Researcher: The target is a winged helix-turn-helix domain-containing protein from Bacteroidales: MMDREVIGLNAGLVWNALNNSEEKLTLKGLKKVTKLKDKELYAAIGWLSREDKISIEEVEGGDLLIGLI

The starting antibody Fv is: VH: QVQLVQSGAEVKKPGASVKVSCKASGYTFTKYAIEWVRQAPRQGLEWMGEIYPQYGQARLNQKFKDRVTMTRDTSTSTVYMELSSLRSEDTAVYYCARSVDDDGEGYWGQGTLVTVSS VL: DIVMTQTPLSLSVTPGQPASISCRSSQSLLDLSGTDYLYWYLHKPGQPPQLLIYEASNRGSGVPDRFSGSGSGTDFTLKISRVEAEDVGVYYCMQDEQLPYTFGGGTKVEIK

Backbone model:
């Protein structure tokens, strides 16, 4: 079950993946590094975005590019 | 050449703990999660959990949550799985495995037999 | 937990003949981006499990082309076009779509 504790843990995994990366990561790249699936990943991104921790930009091909602020 | 080398076989009594190590080499240790999978005699494969080595976060199979601790030491490129309050049904071969990458590479340790007997 | 059901439980195959193994999941393994998070492993006695197929249909690195995976959603198949002696062992499907990751019960393949 995905509740606040799980979403927070997953947000930590995403933040750590971004912090460990020399470049911003696409959603596909984040899924590979974190092993989070779409529902888990989008919830984690929402969490980090609400905390003003990440930037989100749309790139060519319609993917999203995520970085730390 | 990626390698995962596990610690040797162990014999334990019920109620004890065991800590299995998995030393990684041949790749950037912090870039991939390490999975732990076990197989009891005449049984199938069972996923125990995974650890992300950079900061030591773990996601655990809830079946083992109270009894499993996963840790790592980045200076030795080693992950550890500790299972406490051992029971006879914990007798199994324990494997570490690196998560499958984009190139379809899957690497497994050689396995560690843990025997729990009174 | 996602239950993974494999059939058959065992297969006895004449060398050079095809084999087919079914894996059904209790929930869809297809994510929103169109990837099926289904894997096939071969576990030979005395060896660790070996990846054969990742993401339902992609052969793992170094895996011979006689192995192929197909299916989507809840219904998946591993095919071996011509079984060889080295293919003996227990085949497992596995999903990592949802925690906990779960394996099928295994299909033992033997040579006649």
């Amino acid at each position: 079950m995905m509740d606040r504790e799980v979403i927070g843990l997953n947000a930590g995994l995403v933040w750590n993946a971004l912090n460990n990366s020399e470049e911003k990561l696409t959603l596909k790249g984040l899924k590979k590094v974190t092993k989070l699936k779409d529902k888990e990943l989008y919830a984690a991104i929402g969490w980090l975005s609400r905390e003003d921790k990440i930037s989100i930009e749309e790139v060519e091909g319609g993917d999203l590019l995520i970085g730390l602020i | 050449q990626v390698q995962l080398v596990q610690s040797g076989a162990e014999v334990k009594k019920p109620g004890a703990s065991v800590k299995v190590s998995c030393k990684a080499s041949g790749y950037t240790f912090t870039k991939y999660a390490i999975e732990w999978v076990r197989q009891a005699p005449r049984q199938g494969l069972e996923w125990m959990g995974e650890i992300y080595p950079q900061y030591g976060q773990a996601r655990l199979n809830q079946k083992f949550k109270d009894r499993v601790t996963m840790t790592r030491d980045t200076s030795t490129s080693t992950v550890y799985m500790e299972l406490s309050s051992l029971r006879s049904e914990d007798t199994a071969v324990y494997y570490c495995a690196r998560s499958v990458d984009d190139d379809g590479e899957g690497y497994w340790g050689q396995g560690t037999l843990v025997t729990v007997s009174s | 937990d996602i239950v993974m059901t494999q059939t058959p439980l065992s297969l006895s195959v004449t060398p050079g003949q095809p084999a087919s193994i079914s894996c059904r999941s209790s929930q869809s393994l297809l994510d929103l981006s169109g990837t099926d998070y289904l894997y096939w492993y071969l576990h030979k006695p005395g060896q660790p499990p070996q990846l054969l197929i990742y993401e339902a249909s992609n052969r793992g690195s170094g895996v011979p082309d006689r192995f192929s995976g197909s299916g989507s959603g809840t219904d998946f198949t591993l095919k071996i076009s011509r079984v060889e002696a080295e293919d003996v062992g227990v085949y497992y499907c596995m999903q990592d779509e949802q925690l906990p990751y779960t394996f099928g019960g295994g299909t033992k393949v033997e040579i006649k």

Modeller: Every structure and binding outcome here is a computed prediction, not a laboratory measurement.

Researcher: Numbering sequentially along the heavy chain (HC) and light chain (LC), the first step is HC Tyr55→Trp in CDR-H2, where the tyrosine rests against target Asn16. What happens to complex formation?

Modeller: It is predicted to be about unchanged, so the starting design remains the parent, the best so far. Tryptophan spreads over target Leu13, Asn16, Ala17 and Val33, but the wider contact brings no evident benefit.

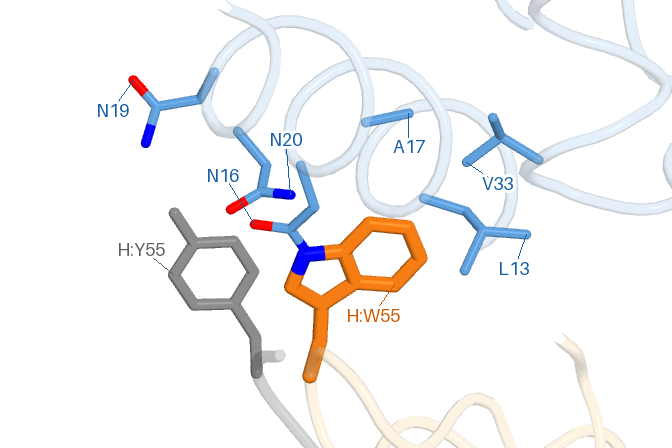
HC Tyr55→Trp, with the old side chain gray, the new one orange, and target residues including Leu13, Asn16, Ala17 and Val33 blue. Here and below, any dashes link polar atoms that lie close in one sampled model; only those that persist from model to model count as bonds in the text.

Researcher: LC Glu55 in CDR-L2 forms a salt bridge with target Lys32, and LC Tyr101 in CDR-L3 lies against target Lys35. Does LC Glu55→Asp/Tyr101→Phe raise binding?

Modeller: No, it lowers predicted binding. The variant cannot be placed reliably on the target. The shorter acid may fall short of its lysine, but the tyrosine's hydroxyl disappears too.

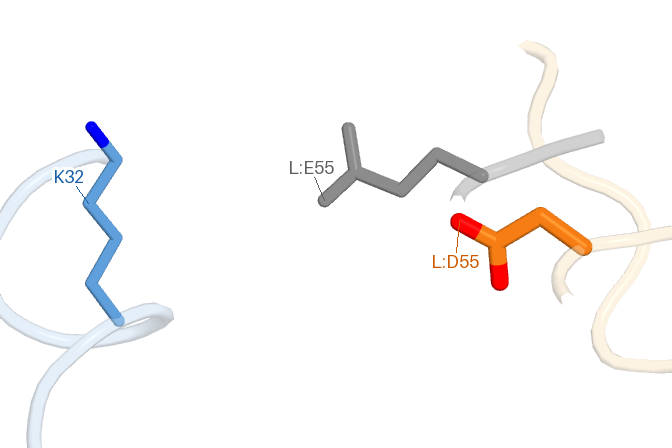
LC Glu55→Asp beside target Lys32.

Researcher: What is expected of LC Asp31→Glu/Tyr101→Thr? The aspartate, in CDR-L1, pairs with target Lys31 near the like-charged Asp38, while the tyrosine meets target Lys35.

Modeller: Essentially no effect on binding is expected. Glutamate keeps the salt bridge and adds a hydrogen bond to target Asp38's backbone, while threonine makes no lasting contact. Either the ring is dispensable or the changes offset each other.

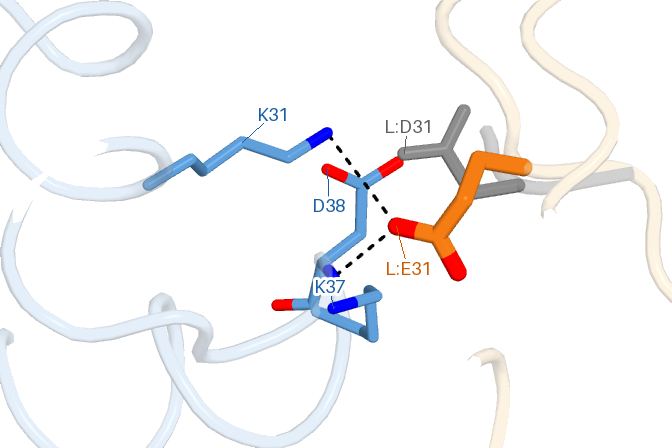
LC Asp31→Glu with target Lys31, Lys37 and Asp38.

Researcher: HC Ser99 in CDR-H3 touches target Lys35. How does complex formation fare with HC Ser99→Lys/LC Asp31→Gly, which also replaces target Lys31's partner?

Modeller: It is predicted to be strongly disfavoured, with no dependable bound arrangement. Adding a positive charge and removing a negative one probably both suit this lysine-rich surface poorly.

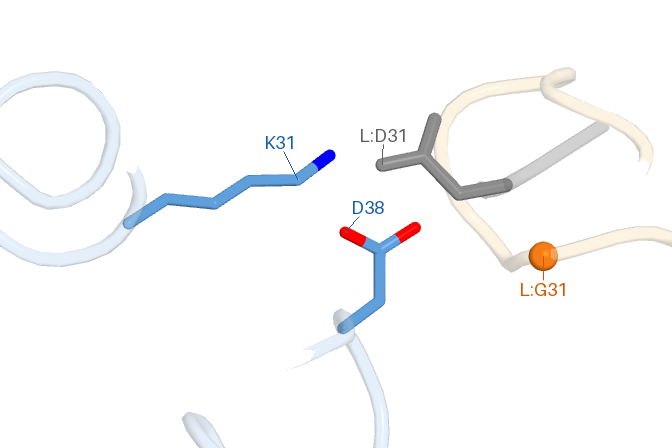
LC Asp31→Gly with target Lys31 and Asp38.

Researcher: In CDR-H2, HC Glu50 grazes target Lys35, while HC Arg59 hydrogen-bonds to that lysine's backbone and pairs with target Glu40. Does HC Glu50→Asp/Arg59→Asn raise binding?

Modeller: No, predicted binding falls sharply, and the complex's geometry is uncertain. Asparagine lacks arginine's reach and charge, a plausible cause, though the shortened acid may contribute.

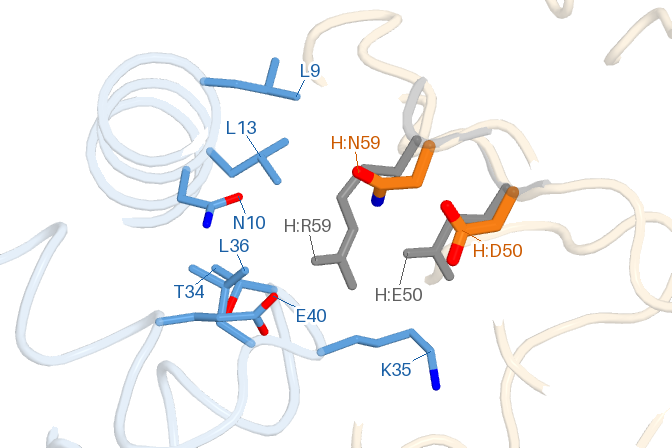
HC Glu50→Asp/Arg59→Asn laid onto the parent's pose, near target Lys35 and Glu40.

Researcher: In CDR-L1, LC Leu32 contacts target Asp38, and LC Tyr37 leans on target Lys37. What should LC Leu32→Phe/Tyr37→Asn do?

Modeller: It is expected to diminish binding. Phenylalanine adds contact with target Tyr42, but asparagine has no stable partner, and LC Ser33 loses its hydrogen bond to target Lys31. Losing the ring against the lysine may matter, as may the bulkier phenylalanine.

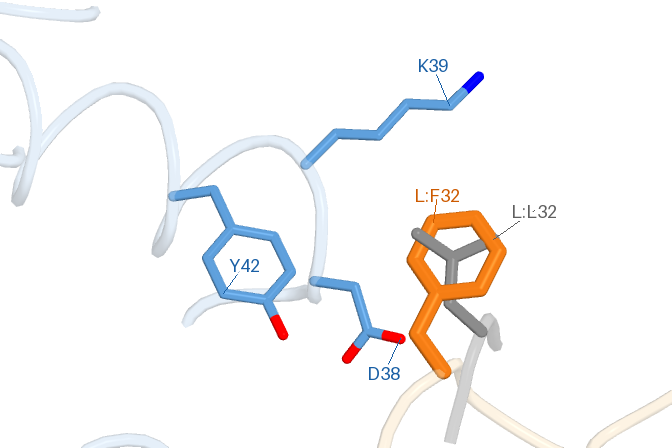
LC Leu32→Phe with target Asp38, Lys39 and Tyr42.

Researcher: Predict complex formation for HC Gln57→Leu/Arg59→Leu in CDR-H2. The glutamine touches target Leu13, and the arginine holds target Lys35 and Glu40.

Modeller: It is predicted to be heavily disfavoured, and no trustworthy pose emerges. Both steps removing HC Arg59 fare badly, suggesting that its polar contacts matter, although neither changes it alone.

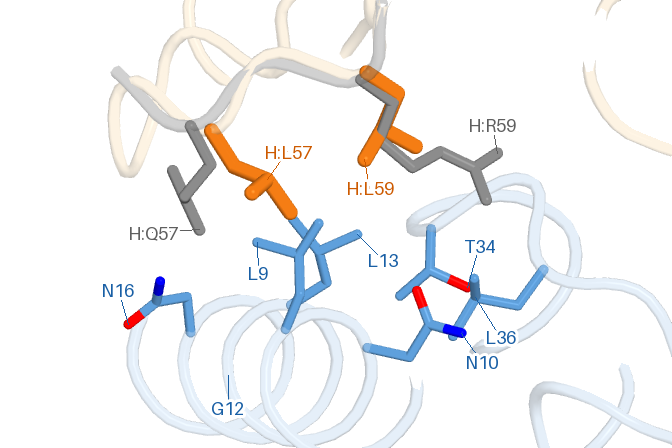
HC Gln57→Leu/Arg59→Leu laid onto the parent's pose, near target Leu9, Asn10 and Leu13.

Researcher: LC Glu97 in CDR-L3 only brushes target Lys37. Does LC Glu97→Leu raise binding?

Modeller: It does in the prediction, and this becomes the parent. Leucine settles against target Lys37, and LC Asp31 gains a hydrogen bond to target Asp38's backbone. Lysine's long hydrocarbon stem probably offers leucine a useful nonpolar surface.

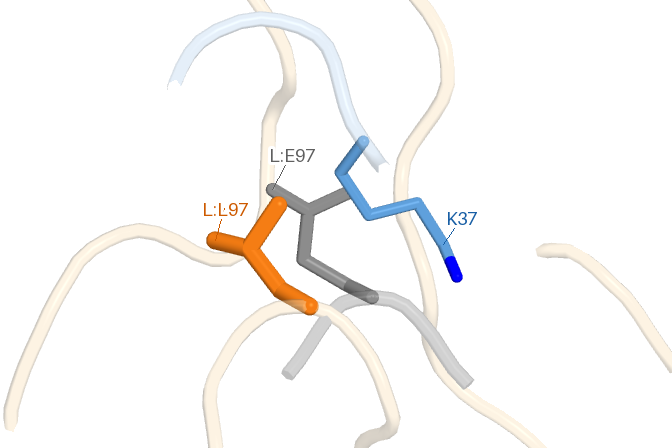
LC Glu97→Leu beside target Lys37.

Researcher: Next door, LC Asp96 forms salt bridges with target Lys35 and Lys37. What is the expected effect of LC Asp96→Tyr?

Modeller: Predicted binding is about level, so the parent stays. Tyrosine loses both bridges but lies along target Lys37 and keeps the backbone hydrogen bond to it. HC Asp101 picks up a bridge to target Lys35, which may compensate.

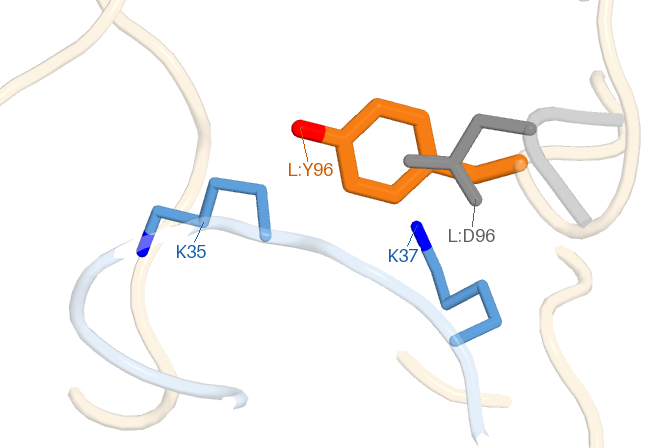
LC Asp96→Tyr with target Lys35 and Lys37.

Researcher: How does HC Tyr55→Leu/LC Asp96→Glu affect complex formation? In this parent, the tyrosine touches target Asn16 and hydrogen-bonds to Asn19, and the aspartate bridges those same two lysines.

Modeller: It is predicted to be disfavoured. Leucine keeps the contact with target Asn16 but loses the hydrogen bond, and glutamate bridges only target Lys35. Since LC position 96 tolerates tyrosine, the leucine may be responsible, but the pair leaves that open.

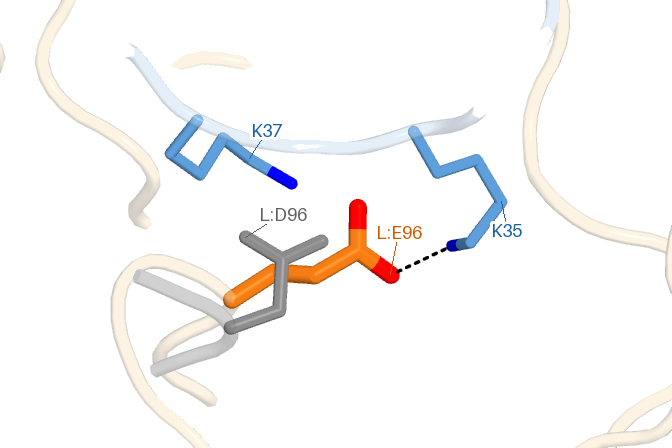
LC Asp96→Glu with target Lys35 and Lys37.

Researcher: HC Ala33 in CDR-H1 scarcely reaches target Lys35, and HC Tyr55 still meets target Asn16 and Asn19. Does HC Ala33→Ile/Tyr55→Trp raise binding?

Modeller: Yes, predicted binding rises, and both mutations carry forward. Isoleucine presses against target Lys35, while tryptophan covers target Leu13, Asn16, Ala17 and Val33. Tryptophan alone is neutral in the starting design, so isoleucine filling space beside the lysine may supply the gain, or the two may cooperate.

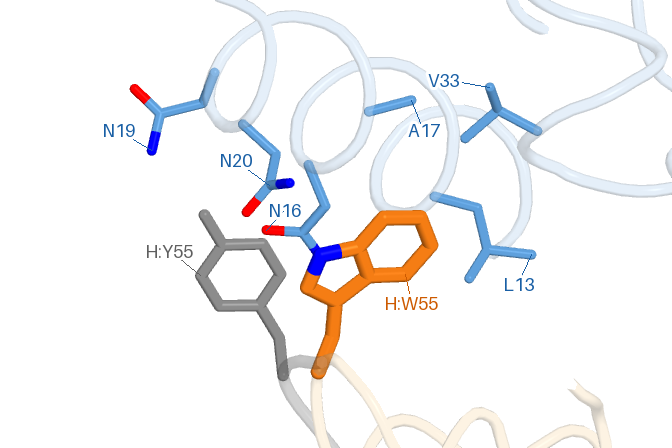
HC Tyr55→Trp with target Leu13, Asn16, Ala17 and Val33.

Researcher: HC Gln57 now touches target Leu13 and hydrogen-bonds to Asn16 and the Leu9 backbone. LC Ser33 in CDR-L1 hydrogen-bonds to target Lys31 and Asp38. What should HC Gln57→Ile/LC Ser33→His do?

Modeller: It is expected to enhance binding, giving a new parent. Isoleucine sits against target Leu9 and Leu13, and histidine keeps a hydrogen bond to target Asp38. Matching those helical leucines with a nonpolar side chain may outweigh the lost hydrogen bonds, though neither mutation is assessed separately.

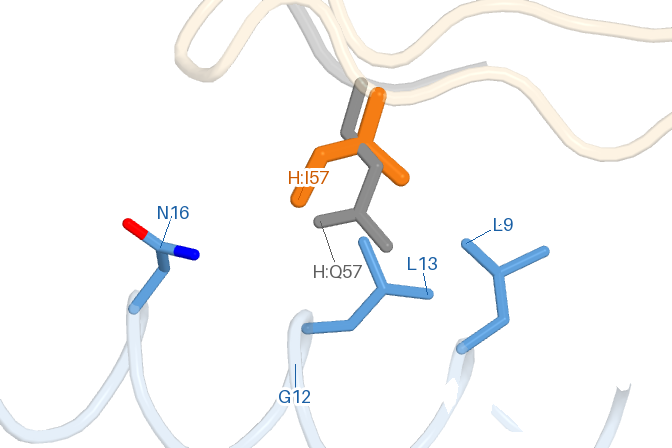
HC Gln57→Ile with target Leu9, Gly12, Leu13 and Asn16.

Researcher: LC Leu32 now rests on target Asp38 and Tyr42, and LC Leu97 on target Lys37. Predict complex formation for LC Leu32→Asn/Leu97→Gln.

Modeller: It is predicted to be disfavoured. Asparagine only skims target Asp38, and glutamine hardly meets target Lys37. The polar amides apparently cannot reproduce the leucines' packing.

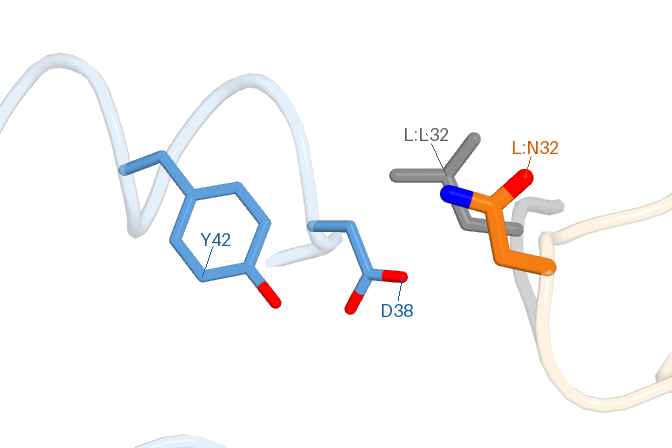
LC Leu32→Asn with target Asp38 and Tyr42.

Researcher: HC Tyr52 in CDR-H2 lies against target Leu13 and Thr34 and hydrogen-bonds to the latter's backbone. Does HC Tyr52→Met raise binding?

Modeller: No, it greatly lowers predicted binding. Methionine touches both residues but loses the hydrogen bond, and a salt bridge from framework HC Lys65 to target Glu5 also disappears. The rigid ring and its hydroxyl probably anchor the loop as flexible methionine cannot.

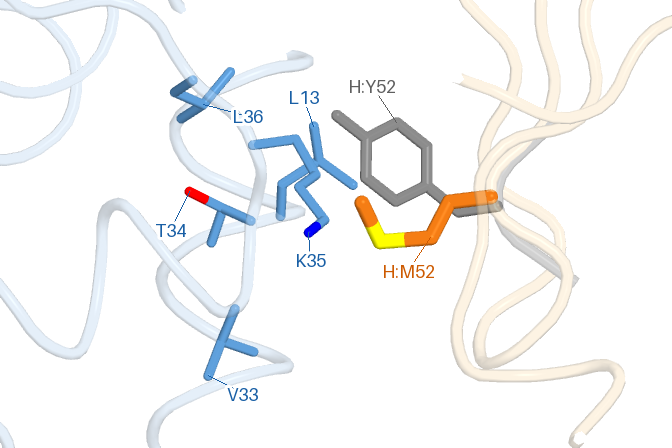
HC Tyr52→Met with target Leu13, Thr34 and their neighbours.

Researcher: What is expected of LC Leu32→Phe/Tyr101→Gln? The leucine contacts target Asp38 and Tyr42, and the tyrosine now just grazes target Lys37.

Modeller: Binding is expected to diminish. Phenylalanine keeps leucine's contacts, while glutamine finds no consistent partner. LC Leu97 leaves target Lys37, and LC Leu99 loses its backbone hydrogen bond with target Met1. CDR-L3 may shift, and either mutation could be responsible.

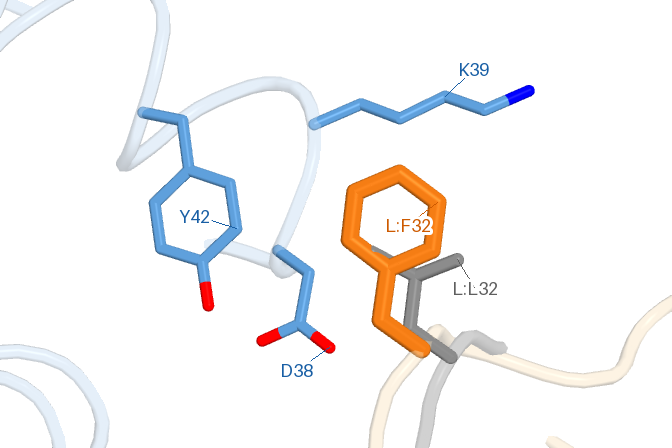
LC Leu32→Phe with target Asp38, Lys39 and Tyr42.

Researcher: Which design is best overall?

Modeller: The one carrying HC Ala33→Ile/Tyr55→Trp/Gln57→Ile and LC Ser33→His/Glu97→Leu. It is predicted to bind far better than the start, with a confidently modelled interface: VH: QVQLVQSGAEVKKPGASVKVSCKASGYTFTKYIIEWVRQAPRQGLEWMGEIYPQWGIARLNQKFKDRVTMTRDTSTSTVYMELSSLRSEDTAVYYCARSVDDDGEGYWGQGTLVTVSS VL: DIVMTQTPLSLSVTPGQPASISCRSSQSLLDLHGTDYLYWYLHKPGQPPQLLIYEASNRGSGVPDRFSGSGSGTDFTLKISRVEAEDVGVYYCMQDLQLPYTFGGGTKVEIK

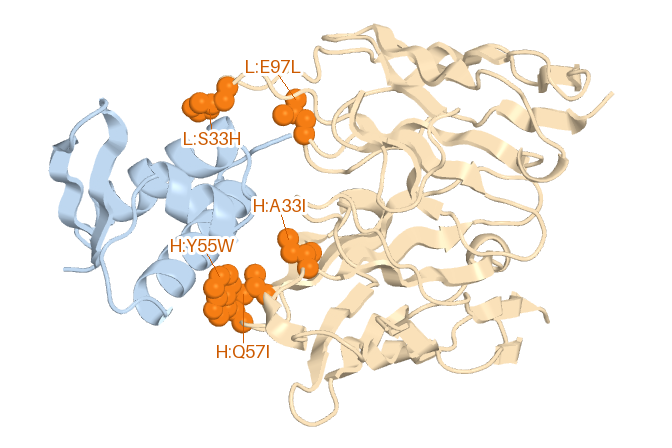
The final complex, with the target pale blue, the binder pale orange and side chains that differ from the start as orange spheres.

Researcher: What does this target want from a binder?

Modeller: The predictions favour nonpolar cover for the target helix bearing Leu9, Leu13 and Ala17, here from HC Ile57 and Trp55, beside polar anchors. HC Tyr52, with its ring and hydrogen bond to target Thr34, has the clearest support. HC Arg59 opposite target Glu40 also appears important.

For target Lys35 and Lys37, they favour branched nonpolar neighbours, HC Ile33 and LC Leu97, with LC Tyr37 alongside. They also favour an acid at LC position 31 for target Lys31 and leucine at LC position 32 against target Asp38 and Tyr42, with LC His33 supplying a hydrogen bond.

They argue against giving up the anchors, swapping packing residues for polar amides, or making the binder more positive near the target's lysines, though much of that evidence comes from paired mutations.